# Binding a strand edge and a helical patch on a universal stress protein

On this universal stress protein from an Acidimicrobiia bacterium, the binder covered the exposed edge of a β-strand, the loop that follows it, and part of a nearby helix. The binder was a miniprotein of 79 residues.

Target sequence: MEGDAVATIVVGYTDTLEGEAALARAMDEAKLRGAHLEVVHSHKEGRGIDADEILHYNEVMANIDRRLDEAEIDHATHDYIQGQAPAEDIVACARITGAELIVIGLRNRTKTGKYLMGSVAQDVMLNAPCSVLAVRPADVPA

Starting binder: MRQEFNIELDGFTITIIIDEDDEIKIISDGGVSIVIPLSKKLFDEILEKIKKNPKYSKELIKLVQKIIDLLDEYIEENQ

Here is the predicted structure of the unmutated complex.
């Protein structure tokens, strides 16, 4: 550990069960470490940009900002509305901030019962400049 | 060409950055960052939607209108 540096955690967030699980775990880790939390949301690669979705996530991210303030966690929020791959935005944030940890959510099982790692989680793990903590939602109905 | 603008709104400084990446970056001194494609059409659509729905504040409408005005100036100077 570098002497005076405050650790940084990056969390990839979506308005989903797995995104909320990732955020909750990232908040716990930030408190344990006294770390700064960078919250990253990125729109789906290759999809058209929709004003309704932008406004929706503006509200979601504002709510996250208030939740982190109330929890007294030092933080910043980033909403990337670019149509690039979400993993690239998450990894870039971790590189720019020198993050020691990336927290991401995993989708639960498909209706067929198979556990599949999504492409975003896979790409983050392959390209991350630091440790990756993958989080499953607490509710695991098959 | 990169251009940077500062807007004062309700005691916050909001920095608007337009650069060669065809993106507009909106950064508040409260630790909020949004990166949006450089698209007048998109901001026009956003403005229409927030004006029609009373849940959105007048301050948000002013901010979006200011961004649109900046985009109009930017496009005129670079087109």
């Amino acid at each position: 550990m570098e002497g005076d540096a405050v650790a940084t955690i990056v969390v990839g967030y979506t308005d989903t069960l797995e995104g909320e699980a990732a955020l909750a775990r990232a908040m716990d880790e930030a408190k344990l470490r006294g770390a700064h939390l960078e919250v990253v949301h990125s729109h789906k690669e290759g999809r058209g940009i929709d004003a309704d979705e932008i406004l929706h996530y503006n509200e979601v991210m504002a709510n996250i900002d208030r939740r982190l303030d109330e929890a007294e966690i030092d933080h910043a929020t980033h909403d990337y509305i670019q149509g690039q791959a979400p993993a690239e935005d998450i990894v870039a944030c971790a590189r720019i901030t020198g993050a020691e940890l990336i927290v991401i959510g995993l989708r639960n099982r498909t209706k067929t019962g198979k556990y599949l790692m999504g492409s975003v989680a896979q790409d983050v793990m392959l390209n991350a400049p630091c440790s990756v903590l993958a989080v499953r939602p607490a509710d695991v109905p098959a | 060409m990169r251009q940077e603008f500062n807007i004062e709104l309700d005691g916050f400084t909001i920095t608007i950055i337009i650069d060669e990446d065809d993106e507009i970056k909106i950064i508040s001194d409260g630790g909020v960052s949004i990166v949006i494609p450089l698209s007048k059409k998109l901001f026009d659509e956003i403005l229409e939607k927030i004006k029609k729905n009373p849940k959105y504040s007048k301050e948000l409408i002013k901010l979006v209108q200011k961004i649109i005005d900046l985009l109009d100036e930017y496009i005129e100077e670079n087109q």

The binder's fourth strand ran along the target from Thr77 to Gln82, joined to it by backbone hydrogen bonds. Its first helix and the adjoining loop lay against the target's Ala51, Asp52, Ile54, Leu55 and Glu59.

All structures and effects on binding were computed, not measured. In each round, a script made one or more swaps in the parent sequence, the best design up to that point, and the variant was compared with that parent.

## Round 1: Val32Asn

The binder's Val32, on the pairing strand, only grazed the target's Thr77. Swapping it for asparagine brought a predicted gain, and the variant became the parent sequence.

Asn32 lay against Thr77 and hydrogen-bonded to its backbone and to the target's Asp65. An amide can satisfy polar partners that valine cannot, which probably explains the gain. Nearby, the binder's Ser33 acquired a hydrogen bond to the target's His78, Gly31 lost its backbone bond to Thr77, and Ile34 replaced Ile36 against the target's Ile81.

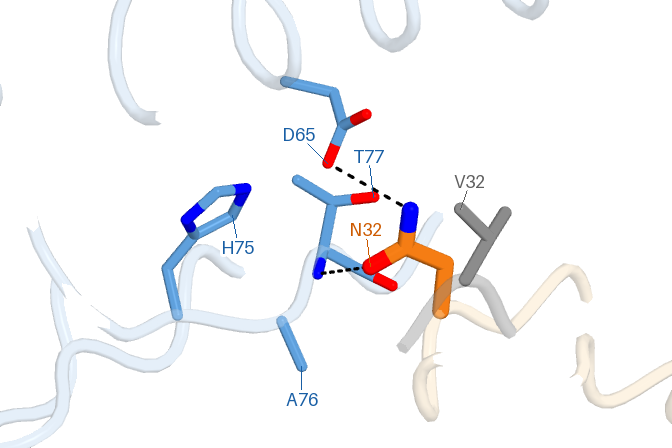
Val32Asn near the target's Asp65 and Thr77, with the old side chain gray, the new one orange and target residues blue. In every panel, a dashed line is a polar contact in that particular model; only those that persist from model to model count as bonds in the text.

## Round 2: Pro37Arg, Leu42Phe and Ile46Glu

The binder's Pro37 rested on the target's Gln82. In the binder's helix, Leu42 and Ile46 both met the target's Ala51 and Ile54, and Leu42 also reached Asp50. The three swaps produced a large predicted loss and were discarded.

The variant could not be placed reliably on the target. Crowding by phenylalanine, a charge against nonpolar side chains and the removal of a rigid proline were all plausible causes, but could not be separated.

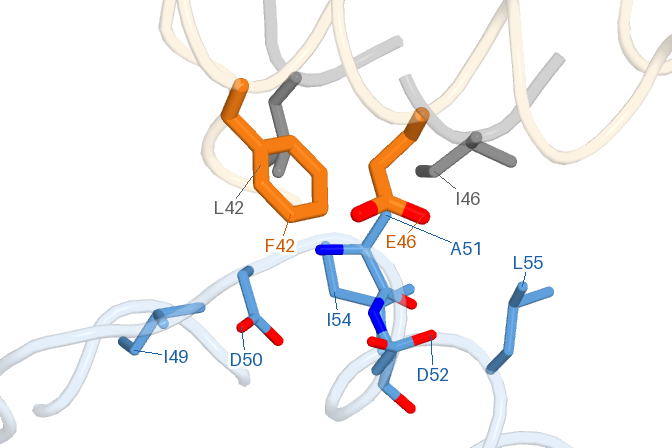
Leu42Phe and Ile46Glu overlaid on the parent's pose, beside the target's Asp50, Ala51 and Ile54.

## Round 3: Ile14Tyr, Glu23Thr and Glu45Asp

In the binder, Ile14 had no lasting contact with the target, Glu23 lay against the target's Gln82, and Glu45 brushed its Ala51. Together the swaps gave a predicted gain, and all three entered the parent sequence.

Their own contacts were essentially unchanged. However, the binder's Val35 added a backbone hydrogen bond to Gln82, and Pro37 reached the target's Ile49. The longer strand pairing may have helped, as may the removal of a negative charge near an acidic target, but no single swap could be credited.

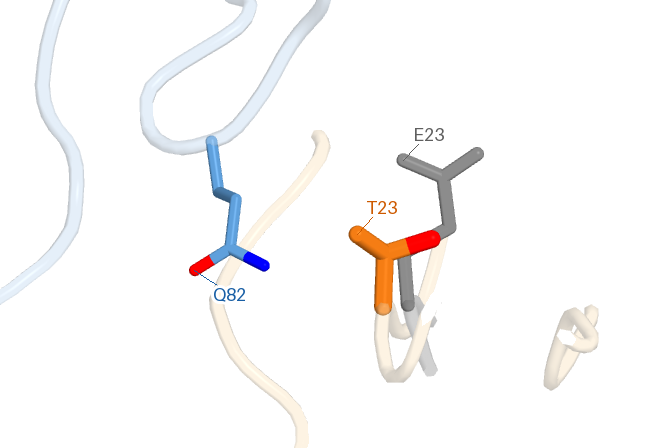
Glu23Thr beside the target's Gln82.

## Round 4: Ser33Pro, Ile34Thr and Asp45Tyr

The binder's Ser33 paired through its backbone with the target's Thr77 and Asp79 and also bonded to His78. Ile34 touched the target's Asp79 and Ile81, while Asp45 skimmed Ala51. A large predicted loss followed, so the parent sequence stayed.

No dependable bound arrangement emerged. Proline was the likeliest cause, since it lacks the backbone NH needed for strand pairing, though it was never tested alone.

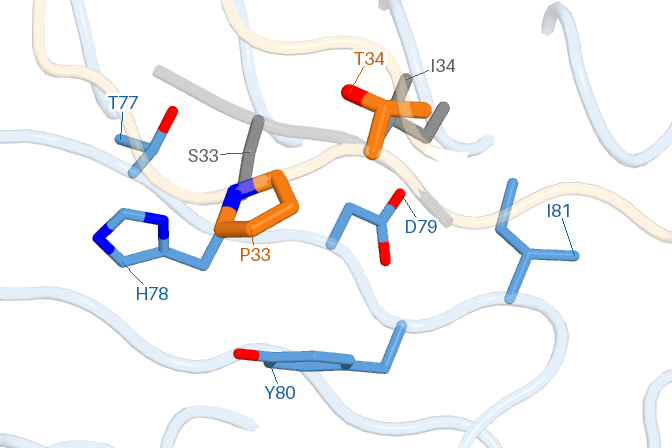
Ser33Pro and Ile34Thr overlaid on the parent's pose, along the target's Thr77 to Ile81.

## Round 5: Ser33Thr

Here the binder's Ser33, bonded to the target's Thr77, His78 and Asp79, became threonine. Predicted binding was about the same, and serine was retained.

Thr33 preserved those bonds, although the binder's Asn32 no longer leaned on Thr77. Threonine offers a hydroxyl much as serine does, which probably made it an adequate substitute.

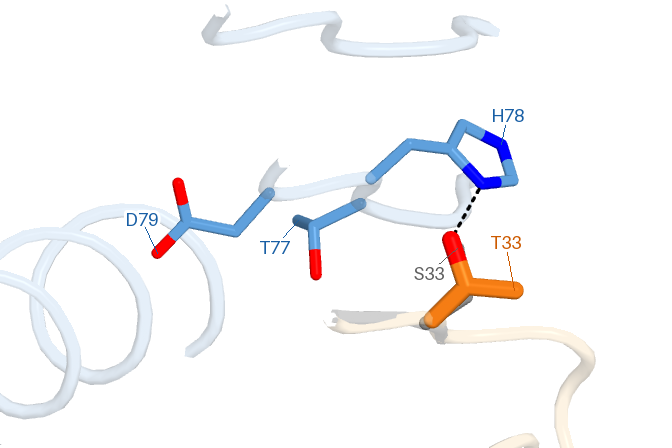
Ser33Thr beside the target's Thr77, His78 and Asp79.

## Round 6: Ile34Ala

The side chain of the binder's Ile34 lay across the target's Asp79 and Ile81. Trimming it to alanine made no appreciable predicted difference, and the swap was not adopted.

Ala34 kept only a faint contact with Asp79. The bulk at this position apparently contributed little.

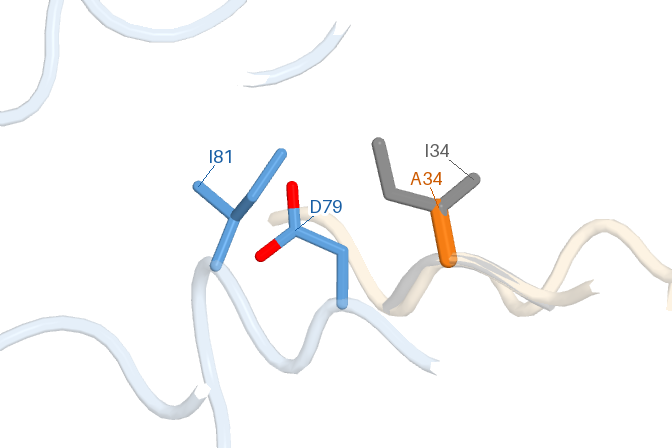
Ile34Ala near the target's Asp79 and Ile81.

## Round 7: Tyr56Phe

From the binder's loop, Tyr56 covered the target's Leu55 and hydrogen-bonded to Glu59. With phenylalanine the prediction held steady, leaving the parent sequence in place.

The ring still met Leu55, but the hydrogen bond was gone. A bond at the rim of an interface competes with water, which may be why this one was dispensable.

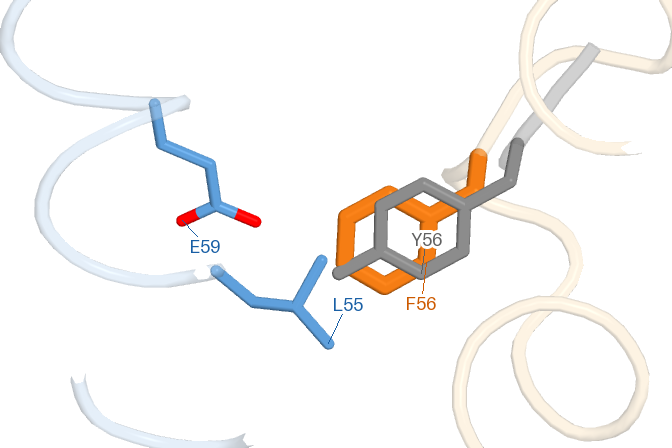
Tyr56Phe beside the target's Leu55 and Glu59.

## Round 8: Ser33Thr, Ile50Ala and Tyr56Phe

The swaps at the binder's Ser33, on the target's strand, and Tyr56, over its Leu55 and Glu59, were combined with one at Ile50, which also touched Leu55. Neither a gain nor a loss was predicted, and none was kept.

Thr33 maintained its bonds, and Phe56 lay against Leu55 and Glu59. Ala50 hardly reached Leu55, but the binder's Ile46 now did, perhaps compensating.

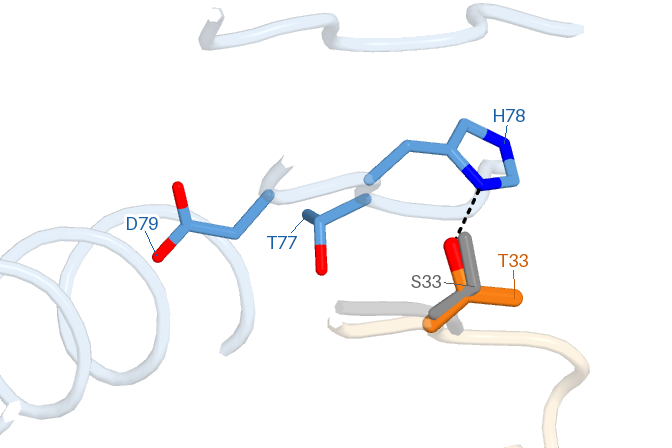
Ser33Thr with the target's Thr77, His78 and Asp79.

## Round 9: Val35Thr

The binder's Val35 made backbone bonds to the target's Asp79, Ile81 and Gln82, and rested against Tyr80. Threonine left predicted binding essentially unchanged, so valine stayed.

Thr35 reproduced all these contacts. Both residues are β-branched and suit strands, so shape probably mattered more than polarity.

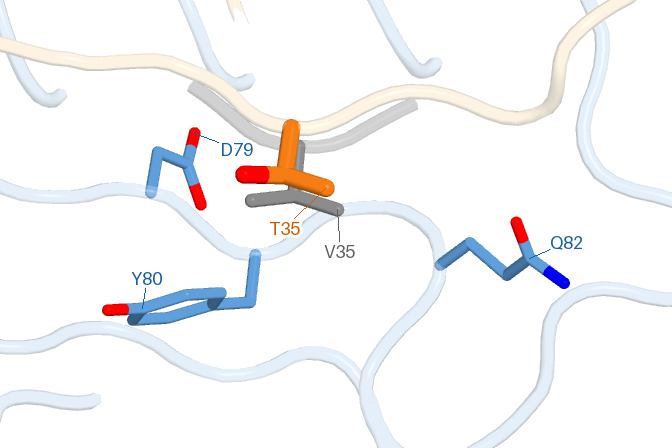
Val35Thr beside the target's Asp79, Tyr80 and Gln82.

## Round 10: Ile36Val

In the parent sequence, Ile36 leaned on the target's Ile54. Shortening it to valine was neutral in the prediction and was not carried forward.

Val36 touched both Ile54 and Ile81 of the target, while the binder's Pro37 lost contact with Ile49. The smaller branched side chain seemed sufficient for this nonpolar spot.

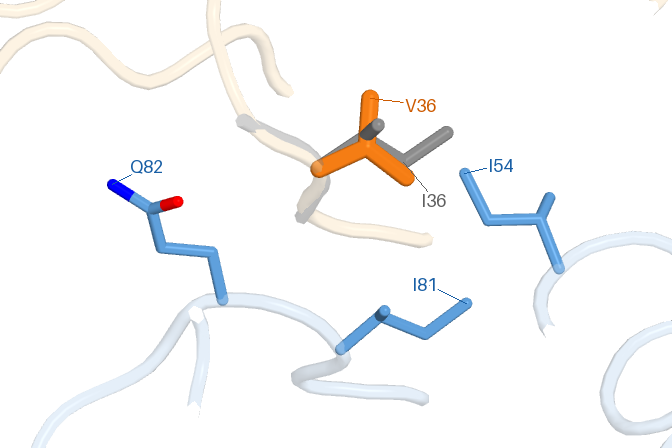
Ile36Val near the target's Ile54 and Ile81.

## Round 11: Thr23Lys, Ile24Val and Gln79Asn

The binder's Thr23 touched the target's Gln82, whereas Ile24 and the terminal Gln79 had no regular partners on the target. The variant was predicted to bind about as well as its parent, which was retained.

Lys23 still met Gln82, and the other two stayed clear. Glutamate, threonine and lysine had all made this contact, suggesting it required no particular charge.

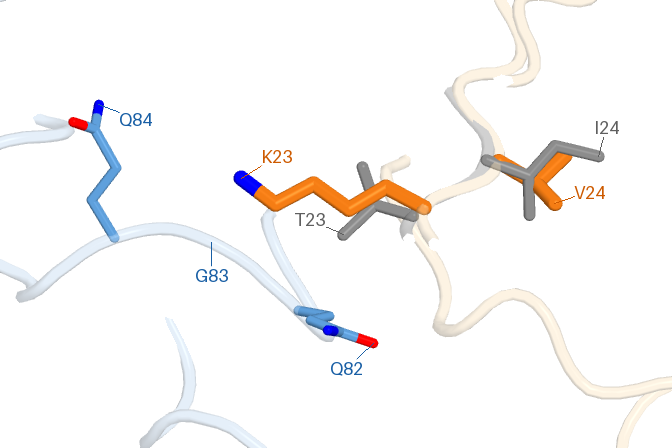
Thr23Lys and Ile24Val near the target's Gln82, Gly83 and Gln84.

## Round 12: Leu42Glu

The binder's Leu42 sat against the target's Asp50 and Ile54. Glutamate in its place led to a predicted loss and was rejected.

Glu42 still touched Asp50 and formed a hydrogen bond to the target's Ala51 backbone, but no longer met Ile54. The binder's Ile46 picked up the target's Leu55, and Pro37 let go of Ile49. The new bond probably could not offset losing hydrophobic contact and placing a negative charge beside an aspartate.

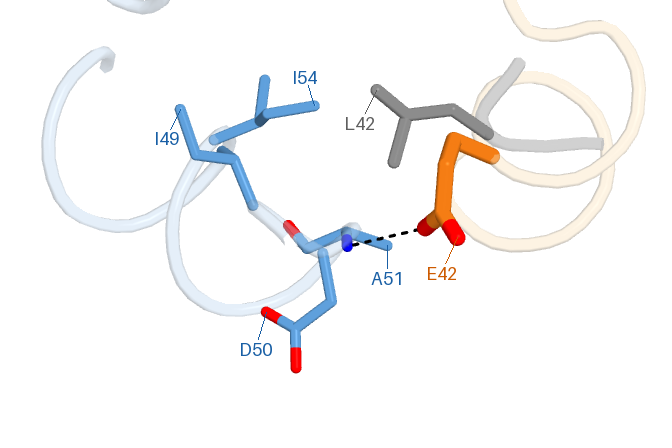
Leu42Glu among the target's Asp50, Ala51 and Ile54.

## Round 13: Ser33Ala

This swap removed the hydroxyl of the binder's Ser33, which bonded to the target's His78 alongside the strand pairing. The result was a predicted loss, and serine remained.

Ala33 kept the backbone bonds but lost the one to His78. The binder's Asn32 also eased off the target's Thr77, and Pro37 off Ile49, though each had happened before without cost. Since threonine was tolerated here, the hydroxyl was probably what mattered.

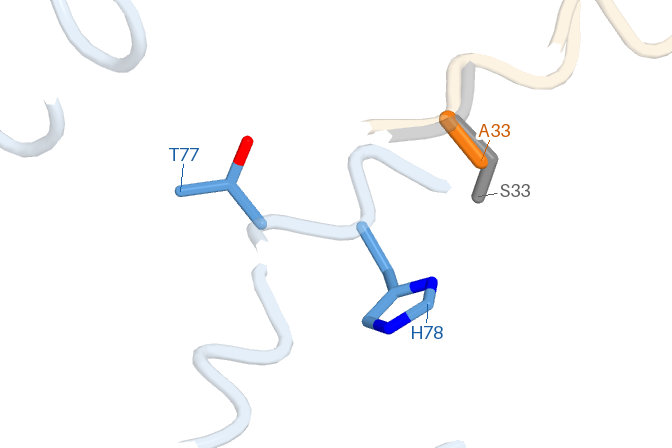
Ser33Ala beside the target's Thr77 and His78.

## Round 14: Phe5Tyr, Ile34Ala and Asp45Glu

The binder's Phe5 had no consistent target contact, Ile34 met the target's Asp79 and Ile81, and Asp45 grazed Ala51. The combination came out level in the prediction and was set aside.

Tyr5 remained uninvolved, Glu45 brushed Ala51, and Ala34 scarcely reached Asp79. This agreed with round 6 that position 34 needed little bulk.

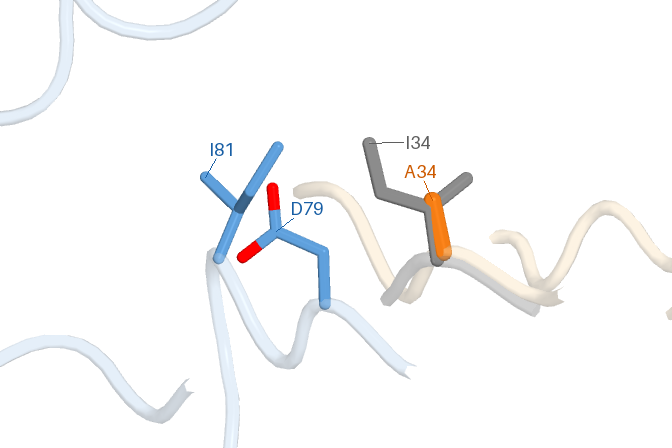
Ile34Ala with the target's Asp79 and Ile81.

## Round 15: Lys49Arg

The binder's Lys49 stretched across the target's Ala51, Asp52 and Leu55, forming a salt bridge with Asp52. Arginine yielded no clear predicted change, so lysine was kept.

Arg49 made the same contacts, presumably because it too carries a positive charge on a long aliphatic stem.

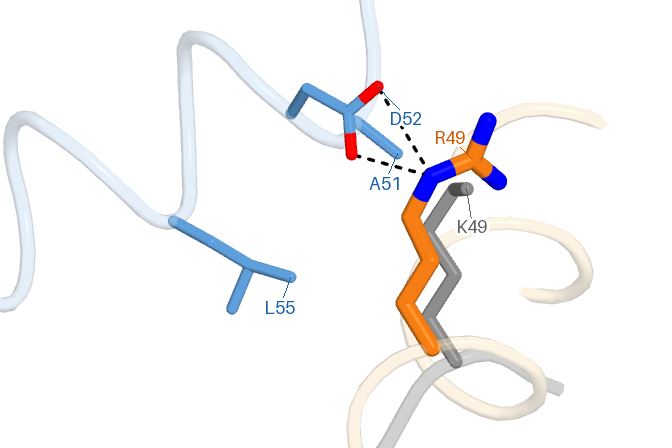
Lys49Arg beside the target's Ala51, Asp52 and Leu55.

## Round 16: Asn32Gln, Ile36Tyr and Lys55Tyr

The binder's Asn32 bonded to the target's Asp65 and Thr77, Ile36 met its Ile54, and the binder's Lys55 formed a salt bridge with Glu59. These swaps together incurred a predicted loss and were dropped.

Gln32 lost asparagine's hydrogen bonds. Tyr36 touched the target's Ile54 and Ile81, and Tyr55 lay against Glu59, with a hydrogen bond replacing the salt bridge. Elsewhere in the binder, Asp22 gained a backbone bond to the target's Gln82, Ile34 left Ile81, and Tyr56 lost its bond to Glu59. Given round 1, the longer amide at position 32 was a reasonable suspect, but the other swaps may have contributed.

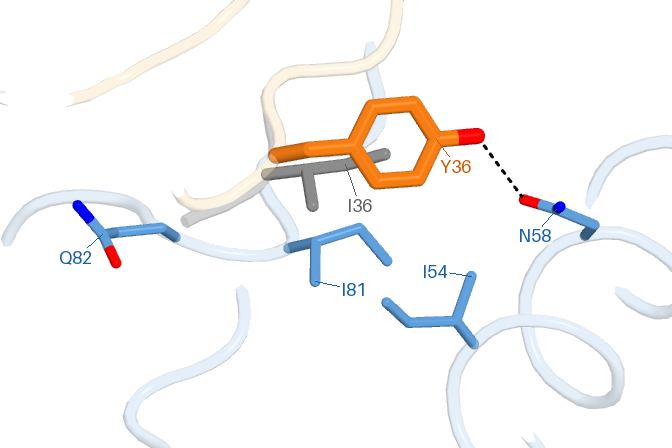
Ile36Tyr near the target's Ile54, Asn58 and Ile81.

## Round 17: Ile50Ala

The binder's Ile50, which rested on the target's Leu55, was now shortened on its own. Predicted binding hardly moved, and the parent sequence stood.

Ala50 lost the contact, and the binder's Ile46 again reached Leu55. As in round 8, neighbouring side chains seemed able to cover that leucine.

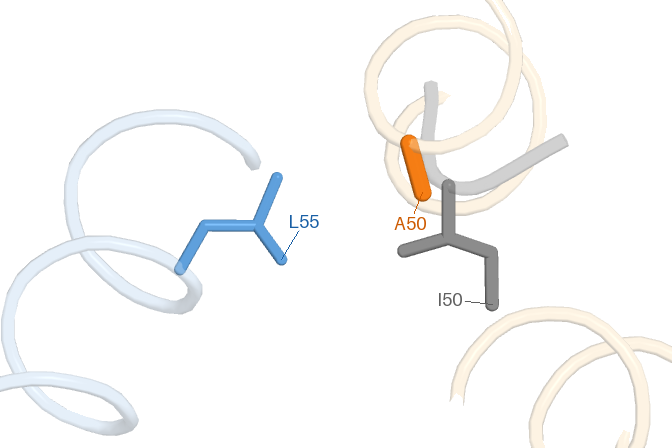
Ile50Ala beside the target's Leu55.

## The resulting design

The best design overall was that of round 3, carrying Ile14Tyr, Glu23Thr, Val32Asn and Glu45Asp. It showed a large predicted gain over the starting binder, and its interface was modelled with confidence.

Final binder: MRQEFNIELDGFTYTIIIDEDDTIKIISDGGNSIVIPLSKKLFDDILEKIKKNPKYSKELIKLVQKIIDLLDEYIEENQ

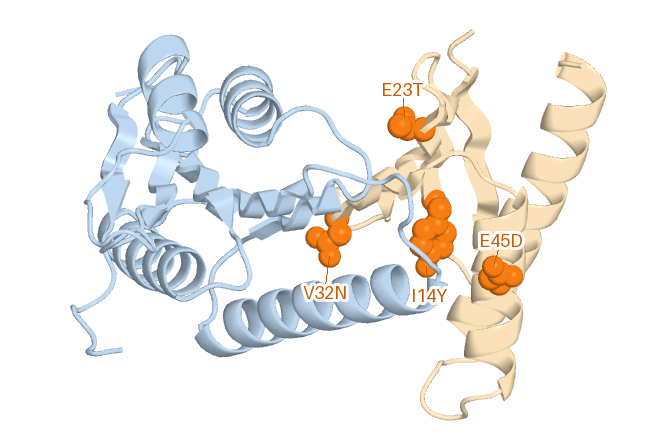
The final complex, with the target pale blue, the binder pale orange and the side chains that differ from the start as orange spheres.

## What this target wanted from a binder

Along the target's strand, the predictions favored backbone pairing from binder positions 33 and 35, supported by small polar side chains. Asparagine at 32 reached the target's Asp65 and Thr77, and serine or threonine at 33 engaged His78. Valine and threonine served equally at 35, as did isoleucine and valine at 36.

Over the target's helix, they favored leucine at binder position 42, against Ile54. The design also retained isoleucine at 46 and positive charges at 49 and 55, facing the target's Asp52 and Glu59. Arginine could serve at 49, but the need for these three side chains was never isolated. Bulk at binder position 34 or 50 and the hydroxyl of Tyr56 appeared optional.

The predictions argued against removing the hydroxyl at binder position 33 or putting an acid at 42. With less certainty, because these swaps came only in combinations, they also discouraged proline at 33, glutamine at 32, and changing positions 37, 42 and 46 together to arginine, phenylalanine and glutamate.